# Fitting a minibinder to a Roseofilum nucleotidyltransferase

This site on a nucleotidyltransferase from Roseofilum poses a mixed chemical problem. Aromatic and sulfur-containing side chains lie beside acidic residues and an exposed stretch of backbone, so a binder must cover a greasy surface while accommodating polar groups. All structures and binding outcomes here are computed, and none has been measured.

Target sequence: MSSILAHRETIKTYGVRSFGVFGSFQRGEADDESDVDVFVVFEPEQKTFRNFMDLCFFLEDLFGRRINLVTPESLSPHFGNQILQEVEYVCLT

Starting binder, 78 residues: NEEEKERKQLEETKKKIKKLVDKIKGETDKKKKEKLIAELIKLMMEVSAKNPGHMKEFRQIFRDLNVSQNEARKALAQ

Co-folded model of the target and the binder:
């Protein structure tokens, strides 16, 4: 979480409106092989494949791990609610 | 109607993406592979502009193809 806060201006350059962590990292259950699960809401005009991929690459470099980046558009009707309840949001402002 | 026409065009572009993925898997020439990856990304950007829900799936395709981060960054910068 603190690494994300330290880079919040960079994260905002990719058009990110909201940023949160969920899954094993949010629960404190991650091991050395765990992916980092993040939930991202882009600004409407910044919701592009370029921004999505650039953010993924930046986070991979930052965490040194594989990133599972989830957006509202990729949430399933069956499991999306569980993710939204679990997400711990970071203040980007 | 325009909605049906757009749906058909989207499905055709998705089929082109699938064909390109298969072509890249079989390509051994580095230069030709780079060109195919650049074409693939162009189509993915086109689909994602209309349907953002596909972006995660498209990223997984790059992982399945073993496209390096540097190769992908280069293609996206075009």
């Amino acid at each position: 979480m603190s690494s994300i806060l330290a880079h919040r201006e960079t994260i905002k350059t990719y058009g990110v409106r909201s940023f949160g962590v969920f899954g094993s990292f949010q629960r404190g259950e991650a091991d050395d092989e765990s992916d980092v699960d993040v939930f991202v809401v882009f600004e409407p005009e910044q919701k592009t494949f370029r921004n999505f991929m650039d953010l993924c690459f930046f986070l991979e470099d930052l965490f040194g791990r594989r990133i599972n980046l989830v957006t509202p558009e990729s949430l399933s009707p069956h499991f999306g609610n569980q993710i939204l309840q679990e997400v711990e949001y970071v203040c980007l402002t | 109607n325009e909605e049906e026409k757009e749906r058909k065009q989207l499905e055709e572009t998705k089929k082109k993406i699938k064909k390109l993925v298969d072509k890249i898997k079989g390509e051994t020439d580095k230069k030709k592979k780079e060109k195919l990856i650049a074409e693939l990304i162009k189509l993915m950007m086109e689909v994602s502009a209309k349907n953002p829900g596909h972006m995660k799936e498209f990223r997984q395709i790059f992982r399945d193809l073993n496209v390096s981060q540097n190769e992908a960054r280069k293609a996206l910068a075009q």

Each candidate carries mutations in the binder and is compared with the template, the best design so far.

## Helix 3 and the hydrophobic patch

Consider glutamine in place of Arg59, leucine in place of Gln69 and threonine in place of Ala77, which together worsen predicted binding. In the template, Arg59 lies against the target's Phe52, Met53 and Cys56, forms a salt bridge with its Glu60 and hydrogen-bonds to its Ile67 backbone. Gln69 also bonds to that glutamate, while Ala77 only grazes the target. The candidate has no reliable pose, but removing both partners of Glu60 may be costly.

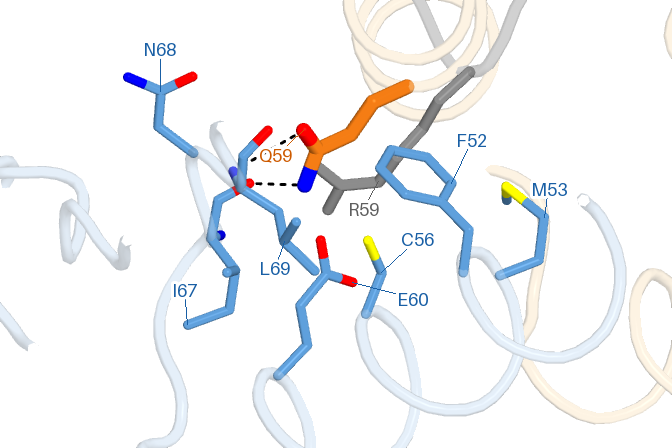
Glutamine in place of Arg59 near the target's Phe52, Met53 and Glu60, with the old side chain gray, the new one orange and target residues blue. Here and below, any dashes link polar atoms that lie close in one sampled model; the discussion ignores those that don't recur across predictions.

Under isoleucine in place of Met55 and aspartate in place of Arg63, modelled binding is worse. Met55 rests on the target's Phe49 and Phe52, and Arg63 pairs with its Glu60. The new arrangement is uncertain, though branched isoleucine may fit the rings poorly and aspartate could repel the glutamate.

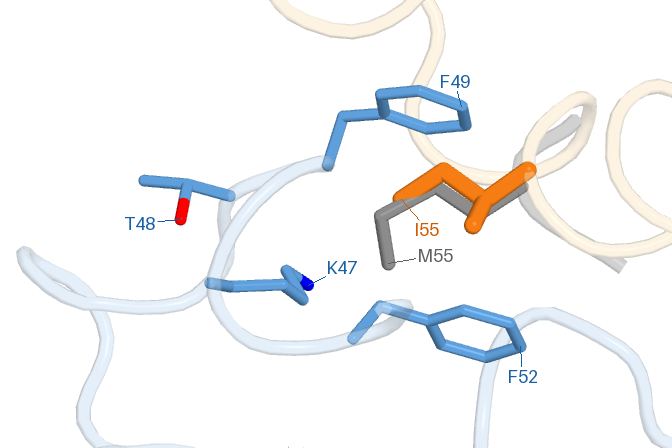
Isoleucine in place of Met55, with the target's Phe49 and Phe52.

The model suggests that phenylalanine in place of Lys56 and leucine in place of Phe58 leave affinity about where it was. Phe56 trades a hydrogen bond to the target's Asn68 for packing along its Asn68, Leu69 and Val70, and Leu58 still meets its Phe49. Binder residues Phe62 and Gln69 each lose an interaction, so gains and losses may cancel. The template stays.

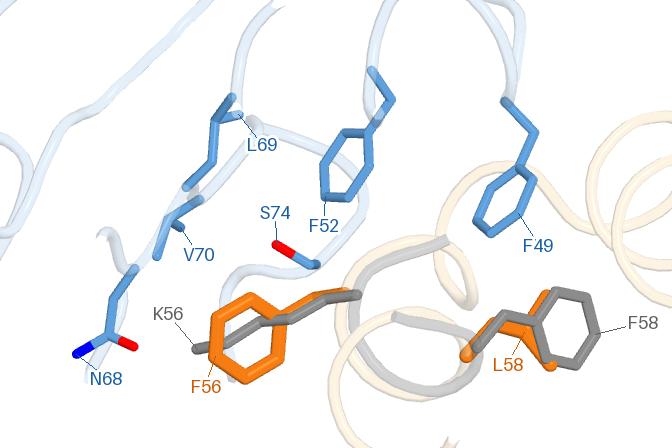
Phenylalanine in place of Lys56 and leucine in place of Phe58, with the target's Phe49, Asn68 and Val70.

As for glutamine in place of Met55 and leucine in place of Ala72, the binder is predicted to end up binding worse. No dependable pose emerges. Glutamine would put a polar amide against the target's aromatic rings, and leucine adds bulk where Ala72 touches the target's Phe57. Either could be responsible.

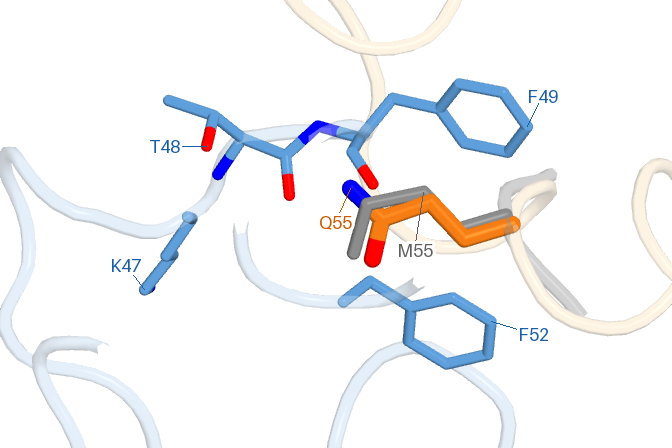
Glutamine in place of Met55, beside the target's Phe49 and Phe52.

## The acidic edge and the flanking contacts

With tyrosine in place of Gly53, valine in place of Gln69 and histidine in place of Arg73, computed affinity falls sharply. The binder's Gln69 and Arg73 both lie on the target's Phe57 and bond to its Glu60 and Asp61, respectively. The complex cannot be modelled with confidence, but the replacements probably serve these acids poorly, and tyrosine may crowd a spot that glycine barely fills.

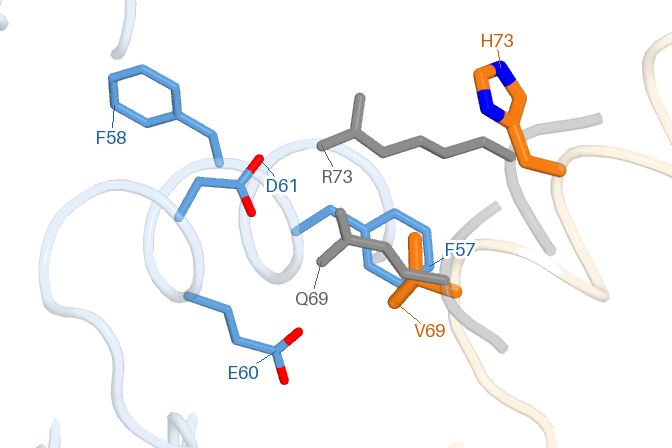
Valine in place of Gln69 and histidine in place of Arg73, laid onto the template's pose near the target's Phe57, Glu60 and Asp61.

The expected effect of glutamate in place of Ser48 and histidine in place of Gln69 is strongly detrimental. Ser48 sits against the target's Phe49, where a larger, charged group could be hard to bury. Without a trustworthy pose, its share cannot be separated from that of histidine.

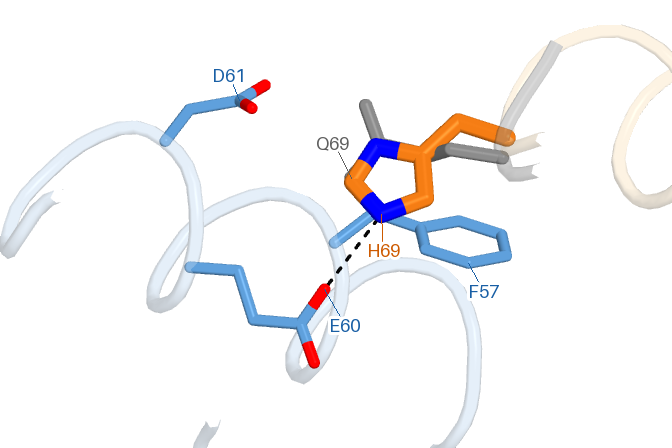
Histidine in place of Gln69, with the target's Phe57, Glu60 and Asp61.

Consider leucine in place of Gly53, tyrosine in place of Phe58 and lysine in place of Arg63, which greatly worsen predicted binding. Tyrosine would add a hydroxyl near the target's Phe49, and lysine might not reproduce the bonds Arg63 makes to the target's Glu60 and Ile67 backbone. The placement is too uncertain to assign a cause.

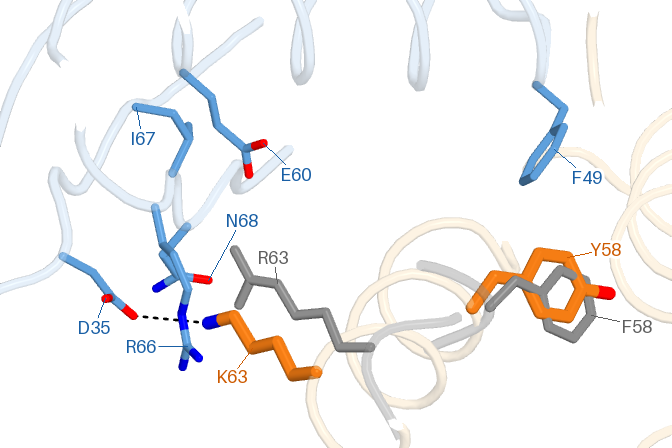
Lysine in place of Arg63 and tyrosine in place of Phe58, with the target's Phe49, Glu60 and Arg66.

Under asparagine in place of Lys56, lysine in place of Arg59 and glutamine in place of Arg63, modelled binding is essentially unaffected. Lys59 keeps arginine's contacts, as suits another long cation. Asn56 reaches the target's Phe52 and Leu69 backbone instead of its Asn68. Gln63 gives up the salt bridge but hydrogen-bonds to the target's Arg66, previously a neighbor of like charge. None is carried forward.

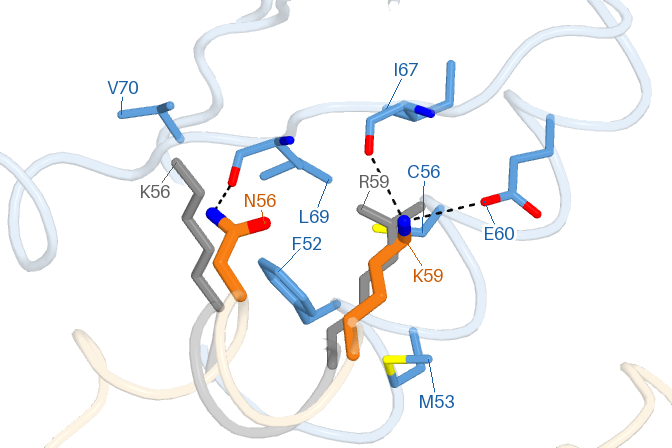
Lysine in place of Arg59 and asparagine in place of Lys56, with the target's Phe52, Glu60 and Leu69.

The model suggests that serine in place of Gln69 and phenylalanine in place of Arg73 leave affinity far lower than before. No clear docking results. Serine may be too short to reach the target's Glu60, and phenylalanine cannot form a salt bridge with its Asp61.

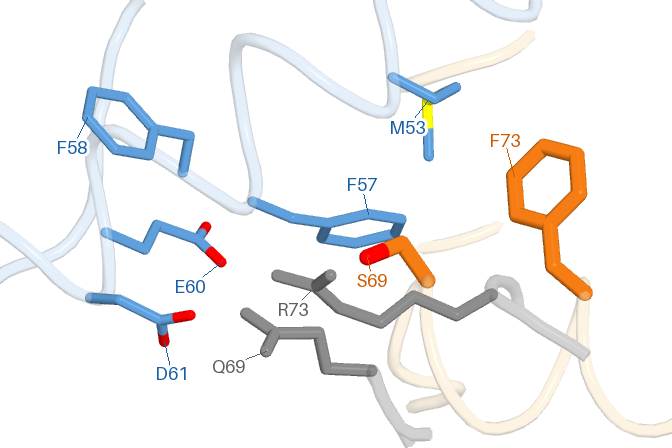
Phenylalanine in place of Arg73 and serine in place of Gln69, laid onto the template's pose by the target's Phe57, Glu60 and Asp61.

As for glutamine in place of Gly53 and asparagine in place of Gln69, the binder is expected to bind better. Gln53 leans on the target's Glu73, which glycine hardly touched. Asn69 retains contact with the target's Phe57 and Glu60, and the binder's Leu76 now reaches that ring too. The added packing plausibly helps, and this candidate becomes the template.

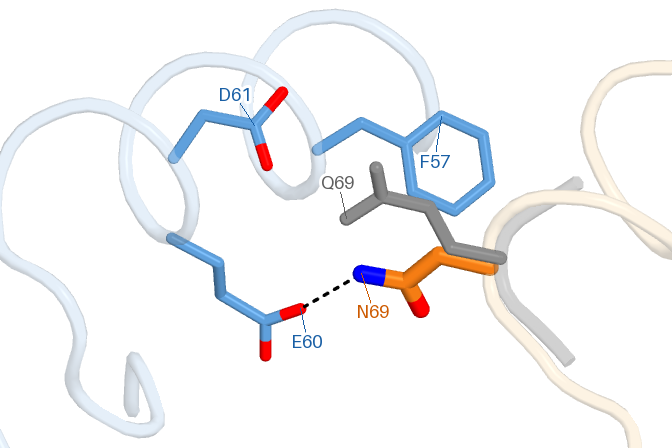
Asparagine in place of Gln69, with the target's Phe57, Glu60 and Asp61.

## Around the target's Phe49

With serine in place of Met55 and leucine in place of Arg63, predicted affinity decreases steeply. The pose is unresolved, but serine would leave the target's Phe49 and Phe52 less covered, and leucine cannot pair with its Glu60. Isoleucine, glutamine and serine at binder position 55 all accompany losses, although never as lone mutations.

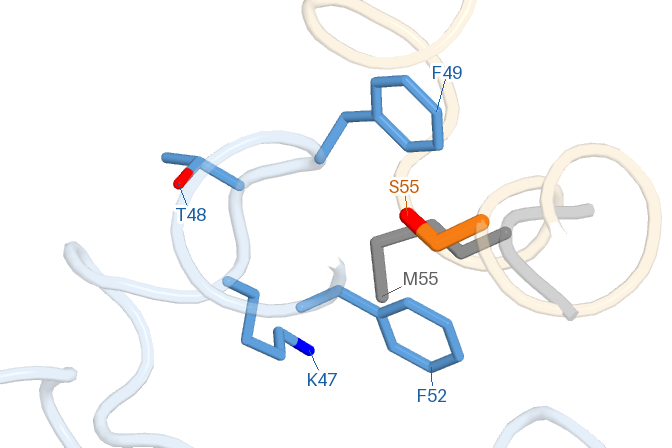
Serine in place of Met55, near the target's Phe49 and Phe52.

No real effect on affinity is expected from valine in place of Arg59 and histidine in place of Asn69, so the template stays. Val59 loses arginine's polar bonds but packs against the target's Phe49, Phe52 and Met53. His69 hydrogen-bonds to the target's Glu60 and Asp61, perhaps compensating. Thus position 59 can do without a charge here, and histidine at 69 is not always harmful.

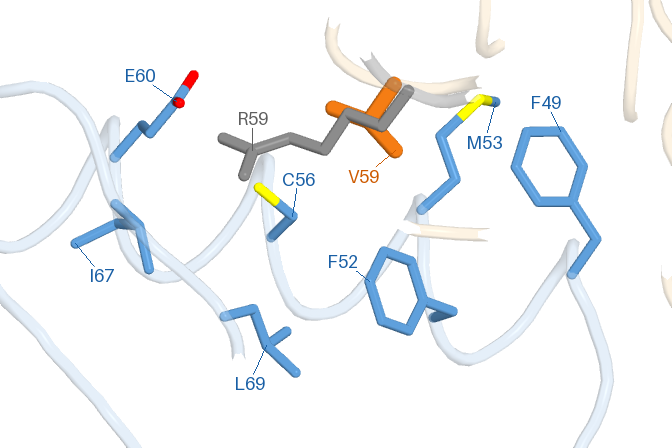
Valine in place of Arg59, with the target's Phe49, Phe52, Met53 and Glu60.

Consider lysine in place of Glu12 and glutamine in place of Met45, which leave predicted binding about the same and are not kept. Binder position 12 makes no lasting contact, and Gln45 touches the target's Phe49 as methionine does. This spot apparently tolerates a polar side chain of similar length.

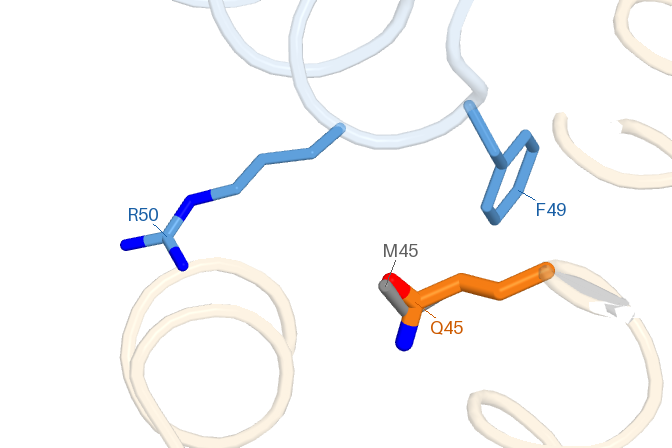
Glutamine in place of Met45, with the target's Phe49 and Arg50.

## Helix 4, the target's strand and the periphery

Under arginine in place of Asn69 and isoleucine in place of Ala72, modelled binding is better. Arg69 lies on the target's Phe57 and forms salt bridges with its Glu60 and Asp61, while the binder's Arg73 releases Asp61. Ile72 touches the target's Met53 as well as Phe57, and the binder's Leu76 shifts from that ring to the target's Phe49 and Arg50. Charge pairing and fuller packing may both contribute, and both mutations enter the template.

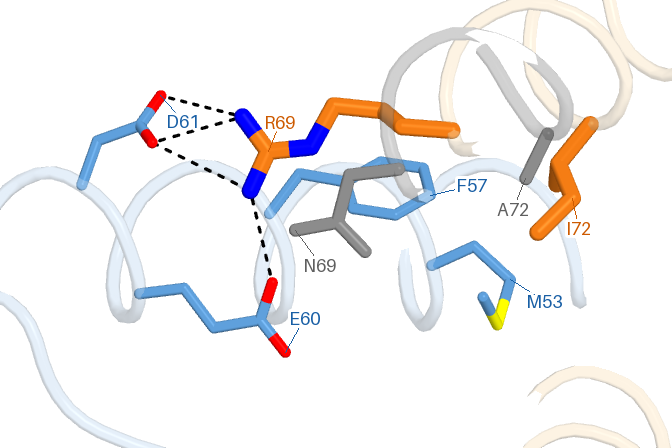
Arginine in place of Asn69 and isoleucine in place of Ala72, with the target's Met53, Phe57, Glu60 and Asp61.

The model suggests that asparagine in place of Ile72, tyrosine in place of Arg73 and methionine in place of Leu76 leave affinity much lower. The original trio covers the target's Phe49, Arg50, Met53 and Phe57. The candidate finds no convincing pose, possibly because it reshapes this whole face and makes position 72 polar.

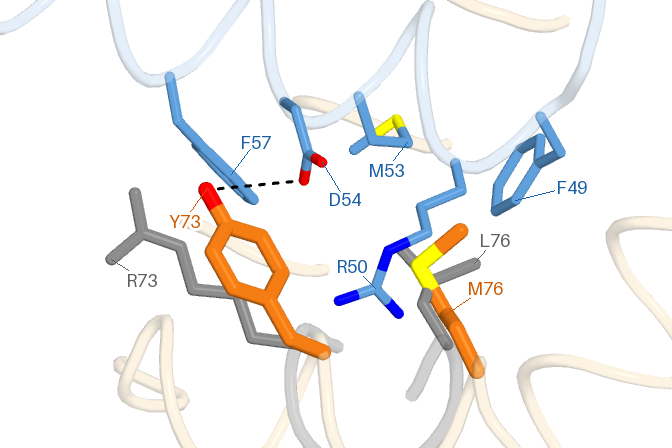
Methionine in place of Leu76 and tyrosine in place of Arg73, with the target's Phe49, Arg50, Met53 and Phe57.

As for arginine in place of Lys56 and valine in place of Glu71, the binder is predicted to bind better, and both are carried forward. Arg56 keeps the hydrogen bond to the target's Asn68, adds one to its Leu69 backbone and packs against its Phe52, Val70 and Ser74. The binder's Ile72 slips off the target's Met53. Val71 makes no steady contact, so arginine's combination of packing and bonding is the likelier cause.

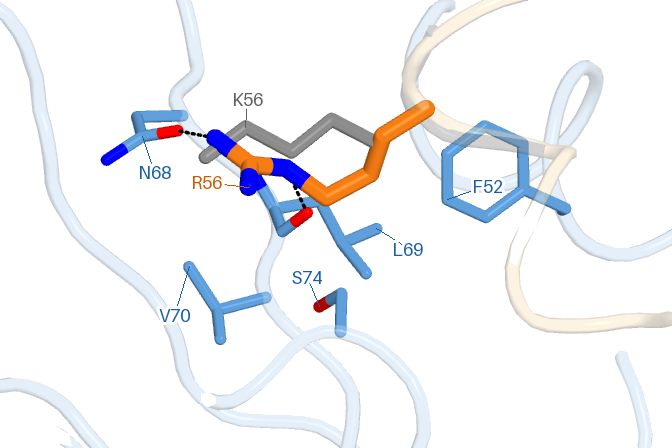
Arginine in place of Lys56, with the target's Phe52, Asn68, Leu69 and Val70.

With glutamate in place of Lys16, lysine in place of Glu46 and isoleucine in place of Arg63, computed affinity is roughly maintained. The first two stay clear of the target. Ile63 loses the bond to the target's Ile67 backbone and only brushes its Arg66, while the binder's Ser48 and Phe62 shed some packing. Arg63 seems dispensable here, but the template is unchanged.

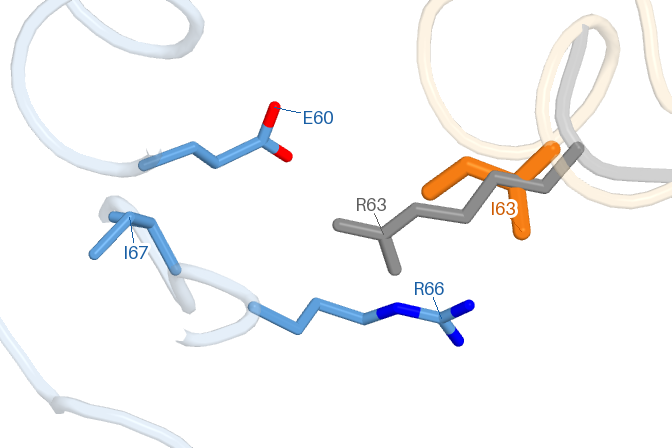
Isoleucine in place of Arg63, with the target's Glu60, Arg66 and Ile67.

The expected effect of lysine in place of Glu12, alanine in place of Asn70 and glycine in place of Ala75 is beneficial, and all three are kept. None of these positions steadily touches the target before or after, so the contacts do not explain the gain.

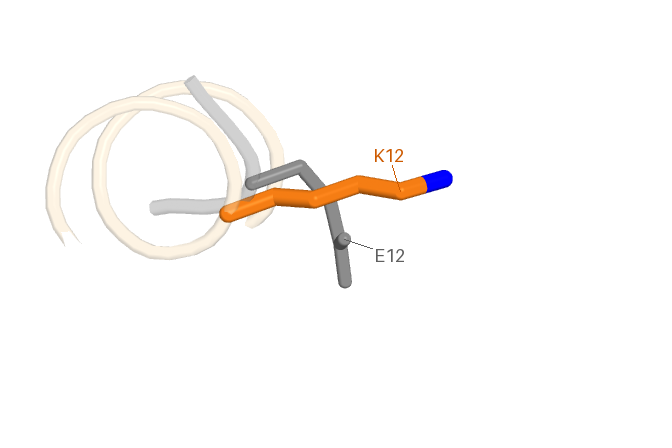
Lysine in place of Glu12, with no target residue close enough to draw.

## What this target wants

That last candidate is the best overall, with a confidently modelled interface and far better predicted binding than the starting design.

Final binder: NEEEKERKQLEKTKKKIKKLVDKIKGETDKKKKEKLIAELIKLMMEVSAKNPQHMREFRQIFRDLNVSRAVIRKGLAQ

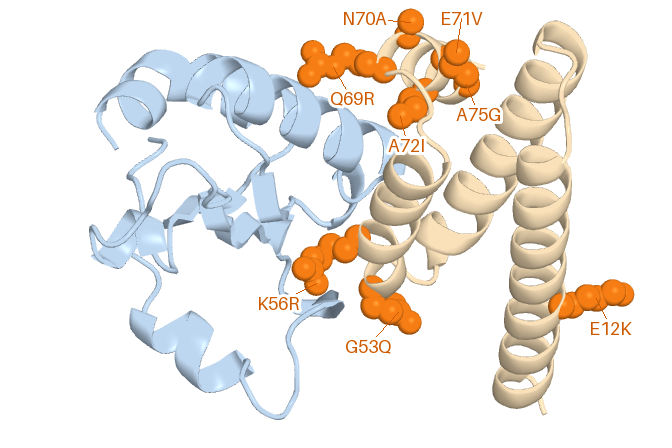
The final complex, with the target pale blue, the binder pale orange and side chains that differ from the start as orange spheres.

The predictions favor a largely hydrophobic cover over the target's Phe49, Phe52 and Met53, supplied by the binder's Met44, Met45, Met55, Phe58, Phe62 and Leu76. Beside it, they favor Ile72 and Arg73 against the target's Phe57, and Gln53 against its Glu73.

They also favor long cations that both pack and bond: the binder's Arg56 along the target's strand, Arg59 (or lysine) at its Glu60, and Arg69 between its Glu60 and Asp61. Binder position 63 appears more forgiving.

They discourage replacing the binder's Met55, putting glutamate at 48, placing tyrosine or leucine at 53, and exchanging Arg73 for a ring. Each warning comes from combined mutations without a reliable pose, so it marks a suspected risk.